User: The target is L-serine deaminase from Bacillota, possibly just one domain of it: MKKYGAFDILGPIMIGPSSSHTAGAARLGKVARCIAGNNFNRVEFYLHGSFAHTYKGHGTDKALVAGVLGMEPHDERLRNSIELAEKKGLKVDFKTIELENSHPNTAKMVFYKDNMKLIDVVGSSIGGGSIKITSVDGYEVDLTGDYPAIIIRQYDRKGVISNVTKVLAQNNINIASMSVNRNNKGKEAFTILQCDSNIPENLVKEIAQLENIISVRAVNPVSE

The starting design is an 86-residue minibinder: SIKALVLLRKKTGKRYFMYIDYDKEKGIVKRIEVKNPGGKTLFSFRNNSDDDDDGDYIFEDILVFLGFDEDERDDVLRFLRRLLRR

Modelled complex:
């Protein structure tokens, strides 16, 4: 018997087999969690474009929450993620937003500890489960989550970048690319280094101890 | 503003293309992008500040990252200063 009929072909995804609204959204949430760290108890989701119009019908809201809880995209608990968030004391809220020049499957995720904003992350699900982070705390970035990355807040001083690269070289970590965003008159910068190997936590701590480093996060790809 | 494309060559023969977007009125570097000959971006810099009197060190940081030695960096930095003073 041939599978002939749009309704039966769609199976679990009745309208369309779009992984961008489920697997991509979950991956997006998980990468945003890695960027924010684990010390948050509230997340506001601002949904743009297609995400804003479809999130309830496609389970995008549940997928985003599952990701910020640390679930893999195929986790069976994904459909219960909002309920699980409540049990863990994580407050979640969904709003809509229009973002200029943004992919239609875009979310801004604002992470809080109580009333203190920790960080905001803007990212997009760009098809096939792939994602791109386009902003962190207003800094323009280009981070896919496919490669290990180090995200640094620093004072914008001579020697800061070179001290970081020395530590990485001493630990045999090759830097594939670097971006630096200077964004205020307090002489601060936001630096992203994409690397060829995973960044161990002890190395993150070593970099965090360097002079003129405000904060350091590692985003290692989800292991397979 | 001044937009320049500079070929950087190491003693080893390795080459890089450096794009520079410089705001002449403010005297600040707005953007730098460094690519290898294959077109891969190796370094990007964006300056969203309206006031920056110390942008010169970003060029040295880039050259260190790309593995230029001290003599090579001195030569390149002198060239870049002349290029951007106008």
């Amino acid at each position: 018997m041939k599978k002939y009929g749009a309704f039966d072909i769609l199976g679990p995804i009745m309208i369309g087999p779009s992984s961008s609204h489920t697997a991509g959204a979950a991956r997006l949430g998980k990468v945003a969690r890695c960027i924010a760290g684990n010390n948050f108890n509230r997340v506001e989701f601002y949904l743009h474009g297609s995400f804003a119009h479809t999130y309830k019908g496609h389970g995008t809201d549940k997928a985003l929450v599952a990701g910020v809880l640390g679930m893999e995209p195929h986790d069976e608990r994904l459909r219960n993620s909002i309920e699980l968030a409540e049990k863990k004391g994580l407050k979640v809220d969904f709003k809509t937003i229009e973002l200029e020049n943004s992919h239609p499957n875009t979310a801004k995720m604002v992470f809080y500890k109580d009333n203190m904003k920790l960080i905001d992350v803007v990212g997009s699900s760009i098809g096939g489960g792939s994602i791109k982070i386009t902003s962190v705390d207003g800094y323009e970035v280009d981070l896919t989550g496919d490669y290990p990355a180090i995200i640094i807040r620093q004072y914008d001083r001579k020697g800061v970048i070179s001290n970081v690269t020395k530590v990485l070289a001493q630990n045999n970590i090759n830097i594939a690319s670097m971006s630096v965003n200077r964004n205020n008159k307090g002489k601060e910068a936001f630096t992203i280094l994409q690397c060829d190997s995973n960044i161990p936590e002890n190395l993150v701590k070593e970099i965090a101890q360097l002079e003129n480093i405000i904060s350091v996060r590692a985003v290692n790809p989800v292991s397979e | 503003s001044i937009k320049a494309l500079v070929l950087l060559r190491k003693k080893t023969g390795k080459r890089y293309f450096m794009y520079i977007d410089y705001d002449k009125e403010k005297g600040i570097v707005k953007r730098i992008e460094v690519k290898n000959p294959g077109g891969k971006t190796l370094f990007s810099f964006r300056n969203n500040s309206d006031d920056d009197d110390d942008g010169d060190y970003i060029f040295e940081d880039i050259l260190v990252f790309l593995g230029f030695d001290e003599d090579e960096r001195d030569d390149v930095l002198r060239f870049l200063r002349r290029l951007l003073r106008r």

How does it sit?

Model: Every structure and binding outcome here is a prediction from modeled complexes, not a measurement. The binder's fourth strand pairs with a target strand, its Leu42, Ser44, Arg46 and Asn48 making backbone hydrogen bonds to target Met178, Val180 and Arg182. Binder Phe43, Phe45 and Phe65 cover a hydrophobic patch alongside, while the first helix reaches the target's Asp156–Lys158 loop. This design is the first baseline, the one each change is made on and compared with.

User: The first step is Phe45→Gln + Val64→Ile + Phe65→Leu. Phe45 rests on target Val180 and Arg182, Val64 grazes Ser162, and Phe65 covers Ile175 and Met178. What happens?

Model: The variant is predicted to bind much more weakly, and no reliable pose emerges. Losing both rings probably strips the hydrophobic patch of its cover, though the changes cannot be judged separately.

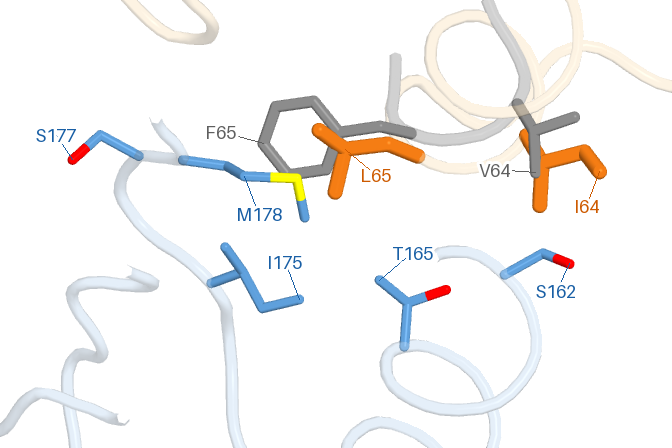
Phe65→Leu and Val64→Ile near target Ser162, Ile175 and Met178, with old side chains gray, new ones orange and target residues blue. The close-ups each come from a single predicted structure, whose polar contacts are dashed; a bond that most other predictions lack is treated as absent in the text.

User: What about Ile58→Trp? That helix residue only brushes target Ile161.

Model: It underperforms in silico. The tryptophan hydrogen-bonds to target Asp156 and packs against Ile161 and Val180, but binder Asp61 loses Ile161 and Asp53 ends up near the like-charged Asp156. The bulky ring may disturb its neighbors more than it helps.

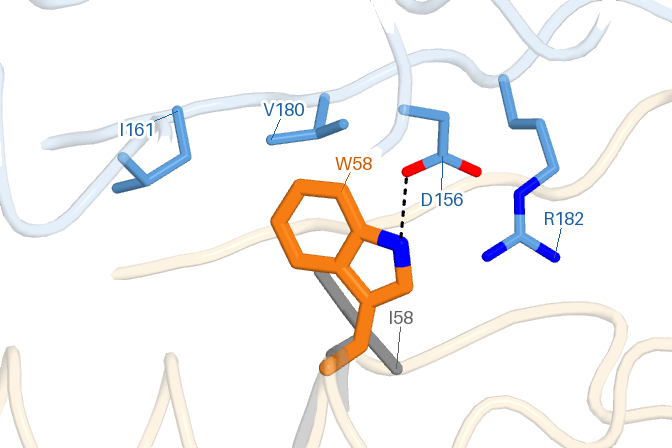
Ile58→Trp with target Asp156, Ile161, Val180 and Arg182.

User: And Phe45→Leu + Ser49→Leu + Gly55→Glu? Phe45 lies on target Val180 and Arg182, Ser49 skims Arg182, and Gly55 has no lasting contact.

Model: Weaker binding is predicted. Leu45 keeps the same partners, Leu49 meets target Asn183 and Asn184, and Glu55 takes over binder Asp52's salt bridge to Arg182. Leucine may fill the space less well than a ring, but the contacts leave the cause unclear.

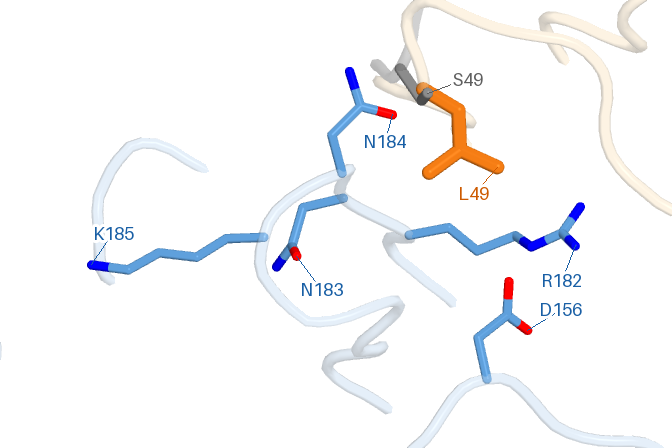
Ser49→Leu beside target Arg182, Asn183 and Asn184.

User: Next is Ser44→Glu + Arg46→Trp + Asp51→Ser. Ser44 and Arg46 pair with the target strand, Arg46 also forms a salt bridge with Glu140, and Asp51 grazes Lys185.

Model: The set is predicted to be neutral, so the baseline stays. The backbone bonds survive, and Glu44 and Trp46 lie against target Ser179 and Asn181. That packing may offset the loss of the Glu140 salt bridge and of binder Asp52's bridge to Arg182.

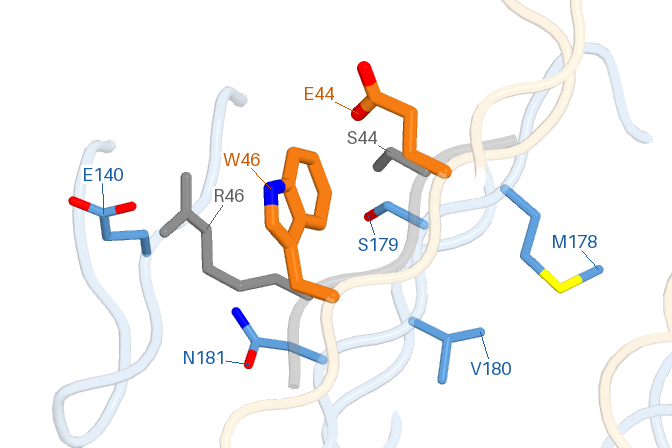
Arg46→Trp and Ser44→Glu near target Glu140, Ser179 and Asn181.

User: How does Phe45→Gln + Asn48→Asp + Tyr57→Asn fare? Phe45 covers target Val180 and Arg182, Asn48 bonds to Arg182's backbone, and Tyr57 lies along Asp156, Arg157 and Lys158, hydrogen-bonding to the first two.

Model: It underperforms badly in silico, with no dependable placement on the target. Small polar side chains probably cannot replace the surface those rings bury. Both variants with Gln45 lose the pose, though neither isolates it.

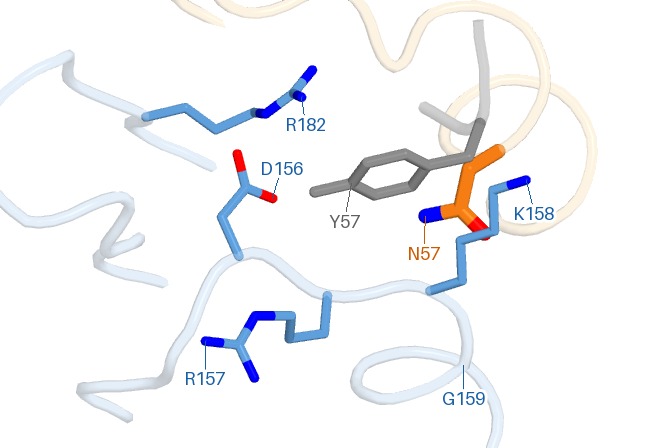
Tyr57→Asn by target Asp156, Arg157 and Lys158.

User: Consider Asp51→His + Tyr57→Ser + Asp61→Tyr. Asp51 is at the edge of target Lys185, Tyr57 holds the Asp156–Lys158 loop, and Asp61 touches Ile161.

Model: This is predicted to be strongly deleterious. Tyr61 keeps Ile161 and bonds to the backbone of target Arg157, but Ser57 hardly reaches Lys158 and His51 finds no partner. Losing Tyr57's ring and hydrogen bonds is the likeliest cause.

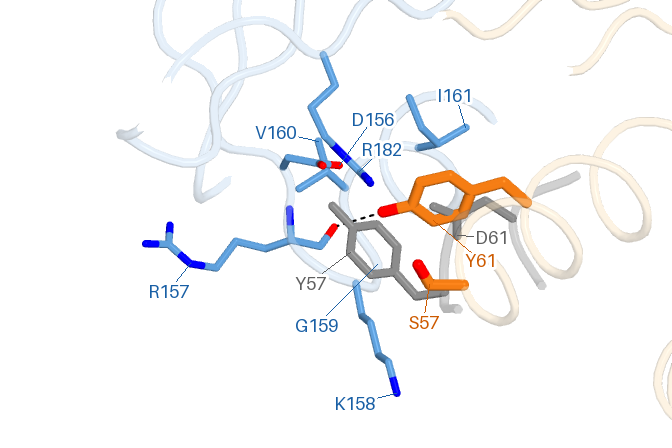
Asp61→Tyr and Tyr57→Ser near target Asp156, Arg157, Lys158 and Ile161.

User: What does Ser44→Gly do alone? The serine's backbone bonds to target Met178 and Val180.

Model: Predicted binding is essentially unchanged. Glycine makes the same bonds, which suggests this position works mainly through its backbone.

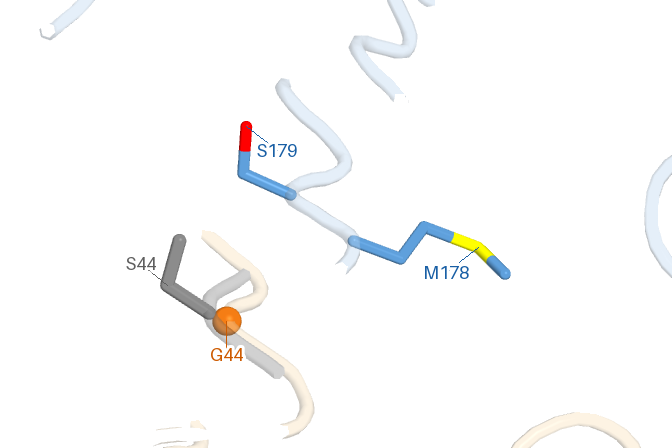
Ser44→Gly opposite target Met178 and Ser179.

User: Take Leu42→Val + Ser49→Tyr + Phe65→Ala. Leu42 pairs with target Met178, Ser49 brushes Arg182, and Phe65 sits on Ile175 and Met178.

Model: The design is predicted to bind far more weakly. Val42 keeps the backbone bond and Tyr49 spreads over target Arg182, Asn183, Asn184 and Lys187, but Ala65 touches only Thr165. New loop contacts apparently cannot make up for uncovering Ile175 and Met178.

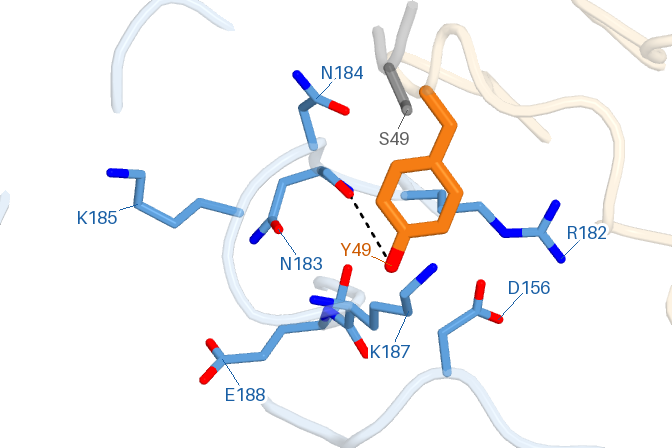
Ser49→Tyr with target Arg182, Asn183, Asn184 and Lys187.

User: And Lys11→Pro + Ser44→Thr + Val76→Leu? Only Ser44 engages the target, through the strand pairing.

Model: It performs on a par with the baseline in silico and is not kept. Thr44 preserves the pairing, while Pro11 and Leu76 make no steady contact.

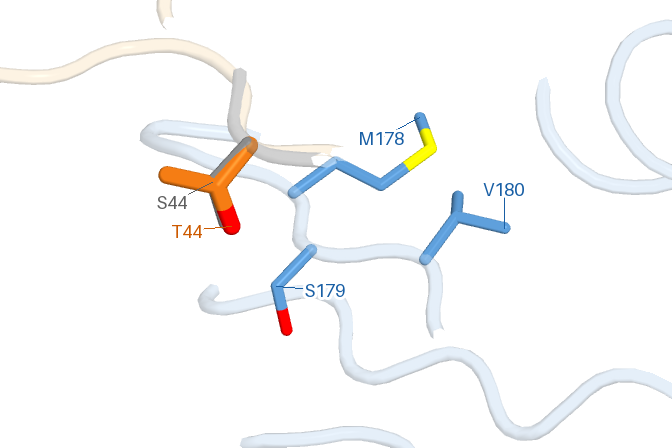
Ser44→Thr beside target Met178, Ser179 and Val180.

User: What of Phe43→Arg + Asp50→Pro + Asp54→Leu? Phe43 rests on target Met178 and Val180, Asp50 has no regular partner, and Asp54 forms a salt bridge with Lys187.

Model: Much weaker binding is predicted, without a trustworthy pose. A charge on the hydrophobic patch is a plausible cause, but the proline or the removed acid could contribute.

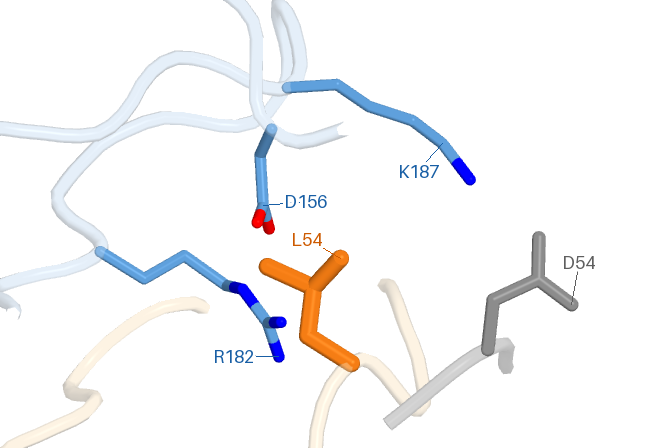
Asp54→Leu, laid onto the baseline's pose, near target Asp156, Arg182 and Lys187.

User: Now Ser44→Thr + Asn48→Tyr + Asp61→Glu. Ser44 and Asn48 make backbone bonds to the target strand, and Asp61 leans on target Ile161.

Model: This outperforms the baseline in silico and replaces it. The strand pairing holds, and Tyr48 adds packing against target Tyr139 and Asn181. Glu61 keeps Ile161 and hydrogen-bonds to Gly159's backbone and to Ser162, probably thanks to its longer reach; acids suit the exposed backbone amides at the start of a helix. Thr44 appeared in a neutral step, so the other two are likelier contributors, though neither is isolated.

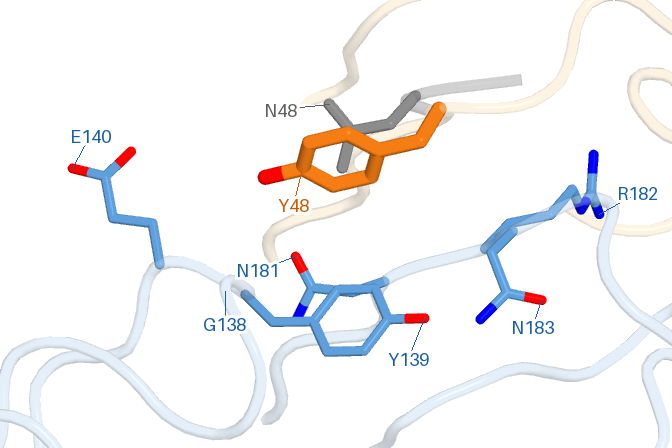
Asn48→Tyr near target Tyr139, Asn181 and Arg182.

User: From there, what about Phe43→Ile + Arg46→Lys + Tyr57→Lys? Phe43 covers target Met178 and Val180, Arg46 pairs with Glu140, and Tyr57 holds the Asp156–Lys158 loop.

Model: The prediction is strongly deleterious. Ile43 loses Val180, while Lys46 retains the Glu140 salt bridge. Lys57 stays on the loop and forms a salt bridge with Asp156, but loses the hydrogen bond to Arg157. A flexible, positive chain may be a poor substitute for a ring beside target Arg157 and Lys158.

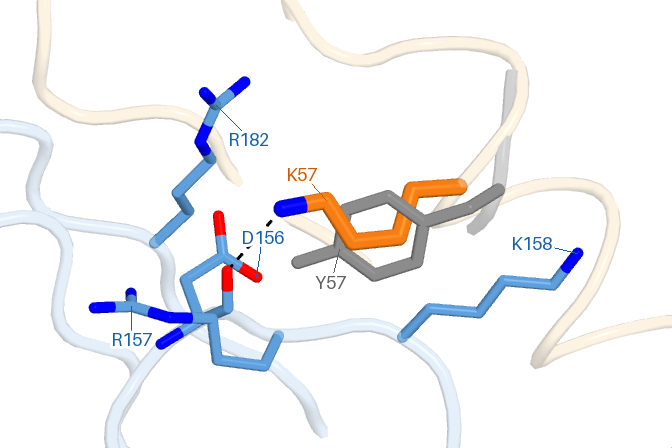
Tyr57→Lys with target Asp156, Arg157 and Lys158.

User: How about Arg46→Tyr + Gly55→Met + Phe65→Met? Arg46 binds target Glu140 and the strand backbone, Gly55 has no steady partner, and Phe65 covers Ile175 and Met178.

Model: It is predicted to bind much more weakly, and no convincing pose forms. An aromatic at 46 was tolerated earlier, so suspicion falls more on losing Phe65's ring or Gly55's flexibility.

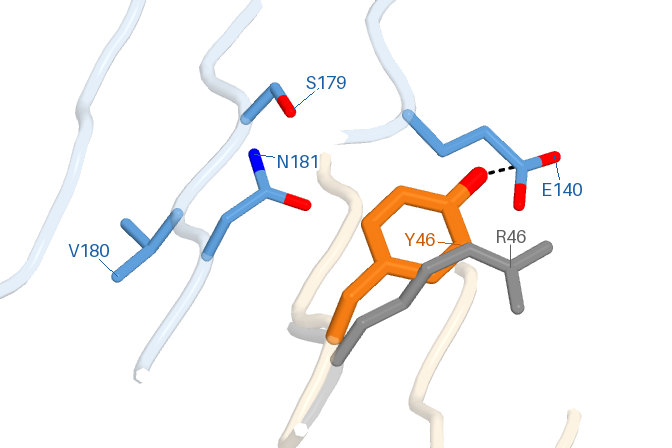
Arg46→Tyr near target Glu140, Val180 and Asn181.

User: Next comes Thr41→Asp + Tyr48→Phe + Glu60→Lys. Thr41 grazes target Ser177, Tyr48 meets Tyr139, Asn181 and Arg182, and Glu60 forms a salt bridge with Lys158.

Model: The variant underperforms in silico. The binder shifts, with Asp41 brushing target Ala176 and Phe48 moving onto Val180 and Arg182 without its backbone bond. Lys60 has no partner and may be repelled by Lys158, though any of these changes could drive the shift.

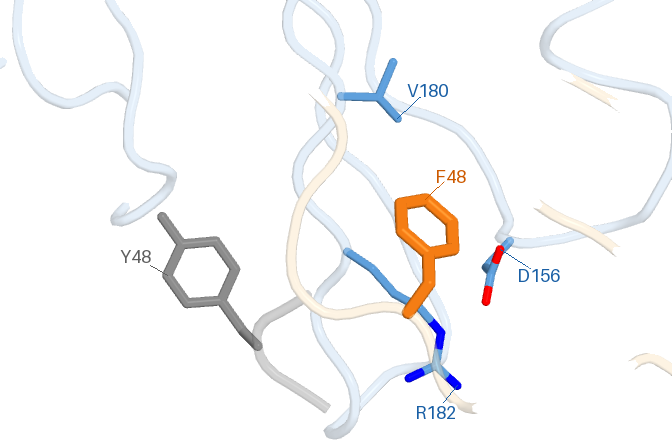
Tyr48→Phe, with the old binder laid onto the new pose, near target Asp156, Val180 and Arg182.

User: And Phe45→Met + Asp54→Glu + Phe65→Leu? The rings cover target Val180, Arg182, Ile175 and Met178, while Asp54 has no steady contact in this baseline.

Model: These are predicted to be deleterious together. Met45 keeps its partners and Glu54 stays free, but Leu65 loses Ile175 and binder Glu61 slips off Ile161. Being hydrophobic seems insufficient here without the breadth of the rings.

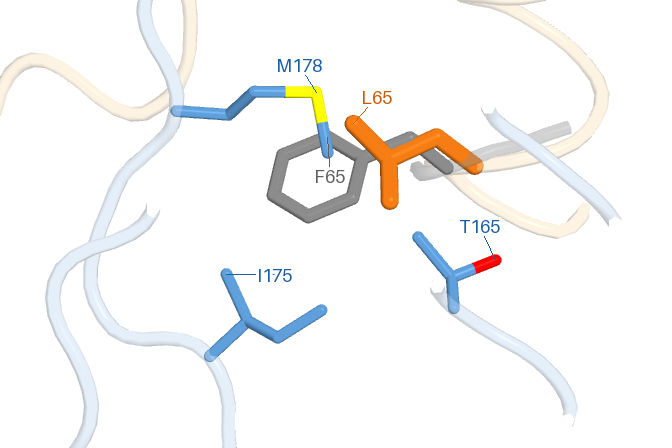
Phe65→Leu by target Thr165, Ile175 and Met178.

User: What does Ala4→Pro do? It sits in a binder loop with no steady target contact.

Model: It is predicted to bind more tightly and becomes the baseline. Pro4 makes no lasting contact either, yet Thr44 now packs against target Ser179 and Tyr48 against Asn183. Proline may stiffen the binder, but the contacts do not establish a mechanism.

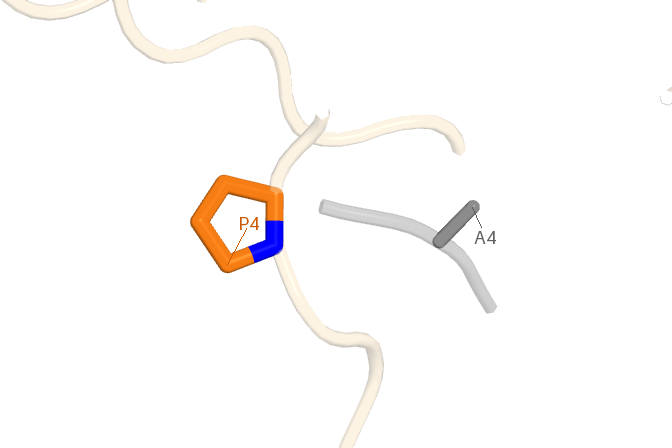
Ala4→Pro, with the old binder laid onto the new pose and no target residue close enough to draw.

User: Then Phe43→Val, where the ring lies on target Met178 and Val180?

Model: The change is predicted to be neutral and is not kept. Val43 holds only Met178, and binder Phe65 picks up Ser177. The ring at 43 thus seems dispensable, which suggests Ile43 was not the main problem earlier.

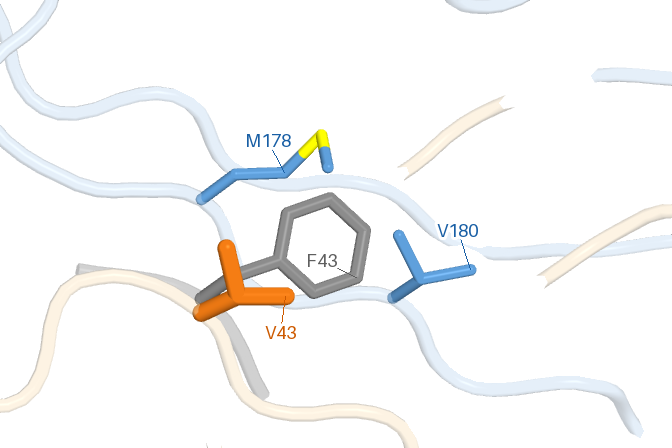
Phe43→Val with target Met178 and Val180.

User: What about Leu7→Ile + Phe43→Val + Val64→Ile? Leu7 makes no steady contact, Phe43 covers target Met178 and Val180, and Val64 skims Ser162.

Model: In silico it matches the baseline, which stays. Val43 again keeps just Met178, Ile64 packs against Ser162, and binder Tyr48 loses target Asn184. The small gains and losses appear to cancel.

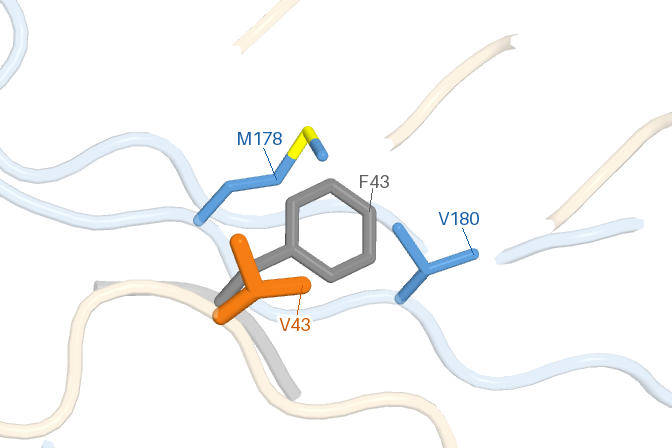
Phe43→Val next to target Met178 and Val180.

User: Which design comes out best, and what does this target want?

Model: The best carries Ala4→Pro + Ser44→Thr + Asn48→Tyr + Asp61→Glu: SIKPLVLLRKKTGKRYFMYIDYDKEKGIVKRIEVKNPGGKTLFTFRNYSDDDDDGDYIFEEILVFLGFDEDERDDVLRFLRRLLRR

It is predicted to bind much more tightly than the starting design, with a confidently modeled interface.

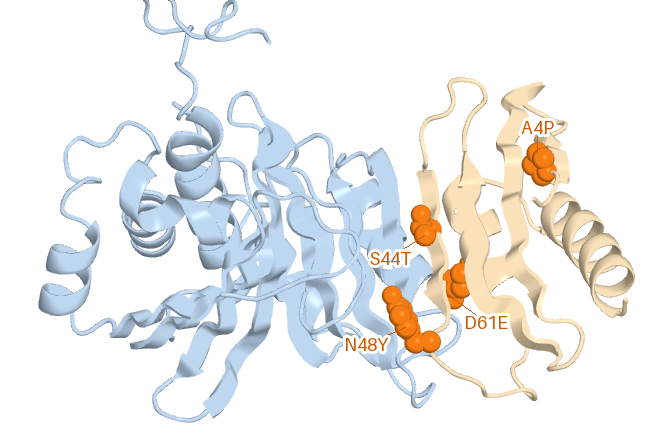
The final complex, target pale blue and binder pale orange, with side chains that differ from the start as orange spheres.

The predictions favor a binder strand that pairs its backbone with target Met178, Val180 and Arg182, flanked by aromatic side chains: Phe45 on Val180 and Arg182, Phe65 on Ile175 and Met178, and Tyr57 on the Asp156–Lys158 loop. Every variant replacing one of these rings fares worse, although always alongside other changes. Around them, the favored design has Tyr48 along target Asn181–Asn184, Glu60 facing Lys158, Glu61 reaching Gly159 and Ser162, and Pro4 away from the interface.

Binder position 44 is permissive, 46 can give up its salt bridge in at least one combination, and 43 accepts the smaller, hydrophobic valine. The predictions argue against polar or charged side chains on the hydrophobic patch, tryptophan at 58, lysine facing target Lys158, and trading the central rings for extra loop contacts.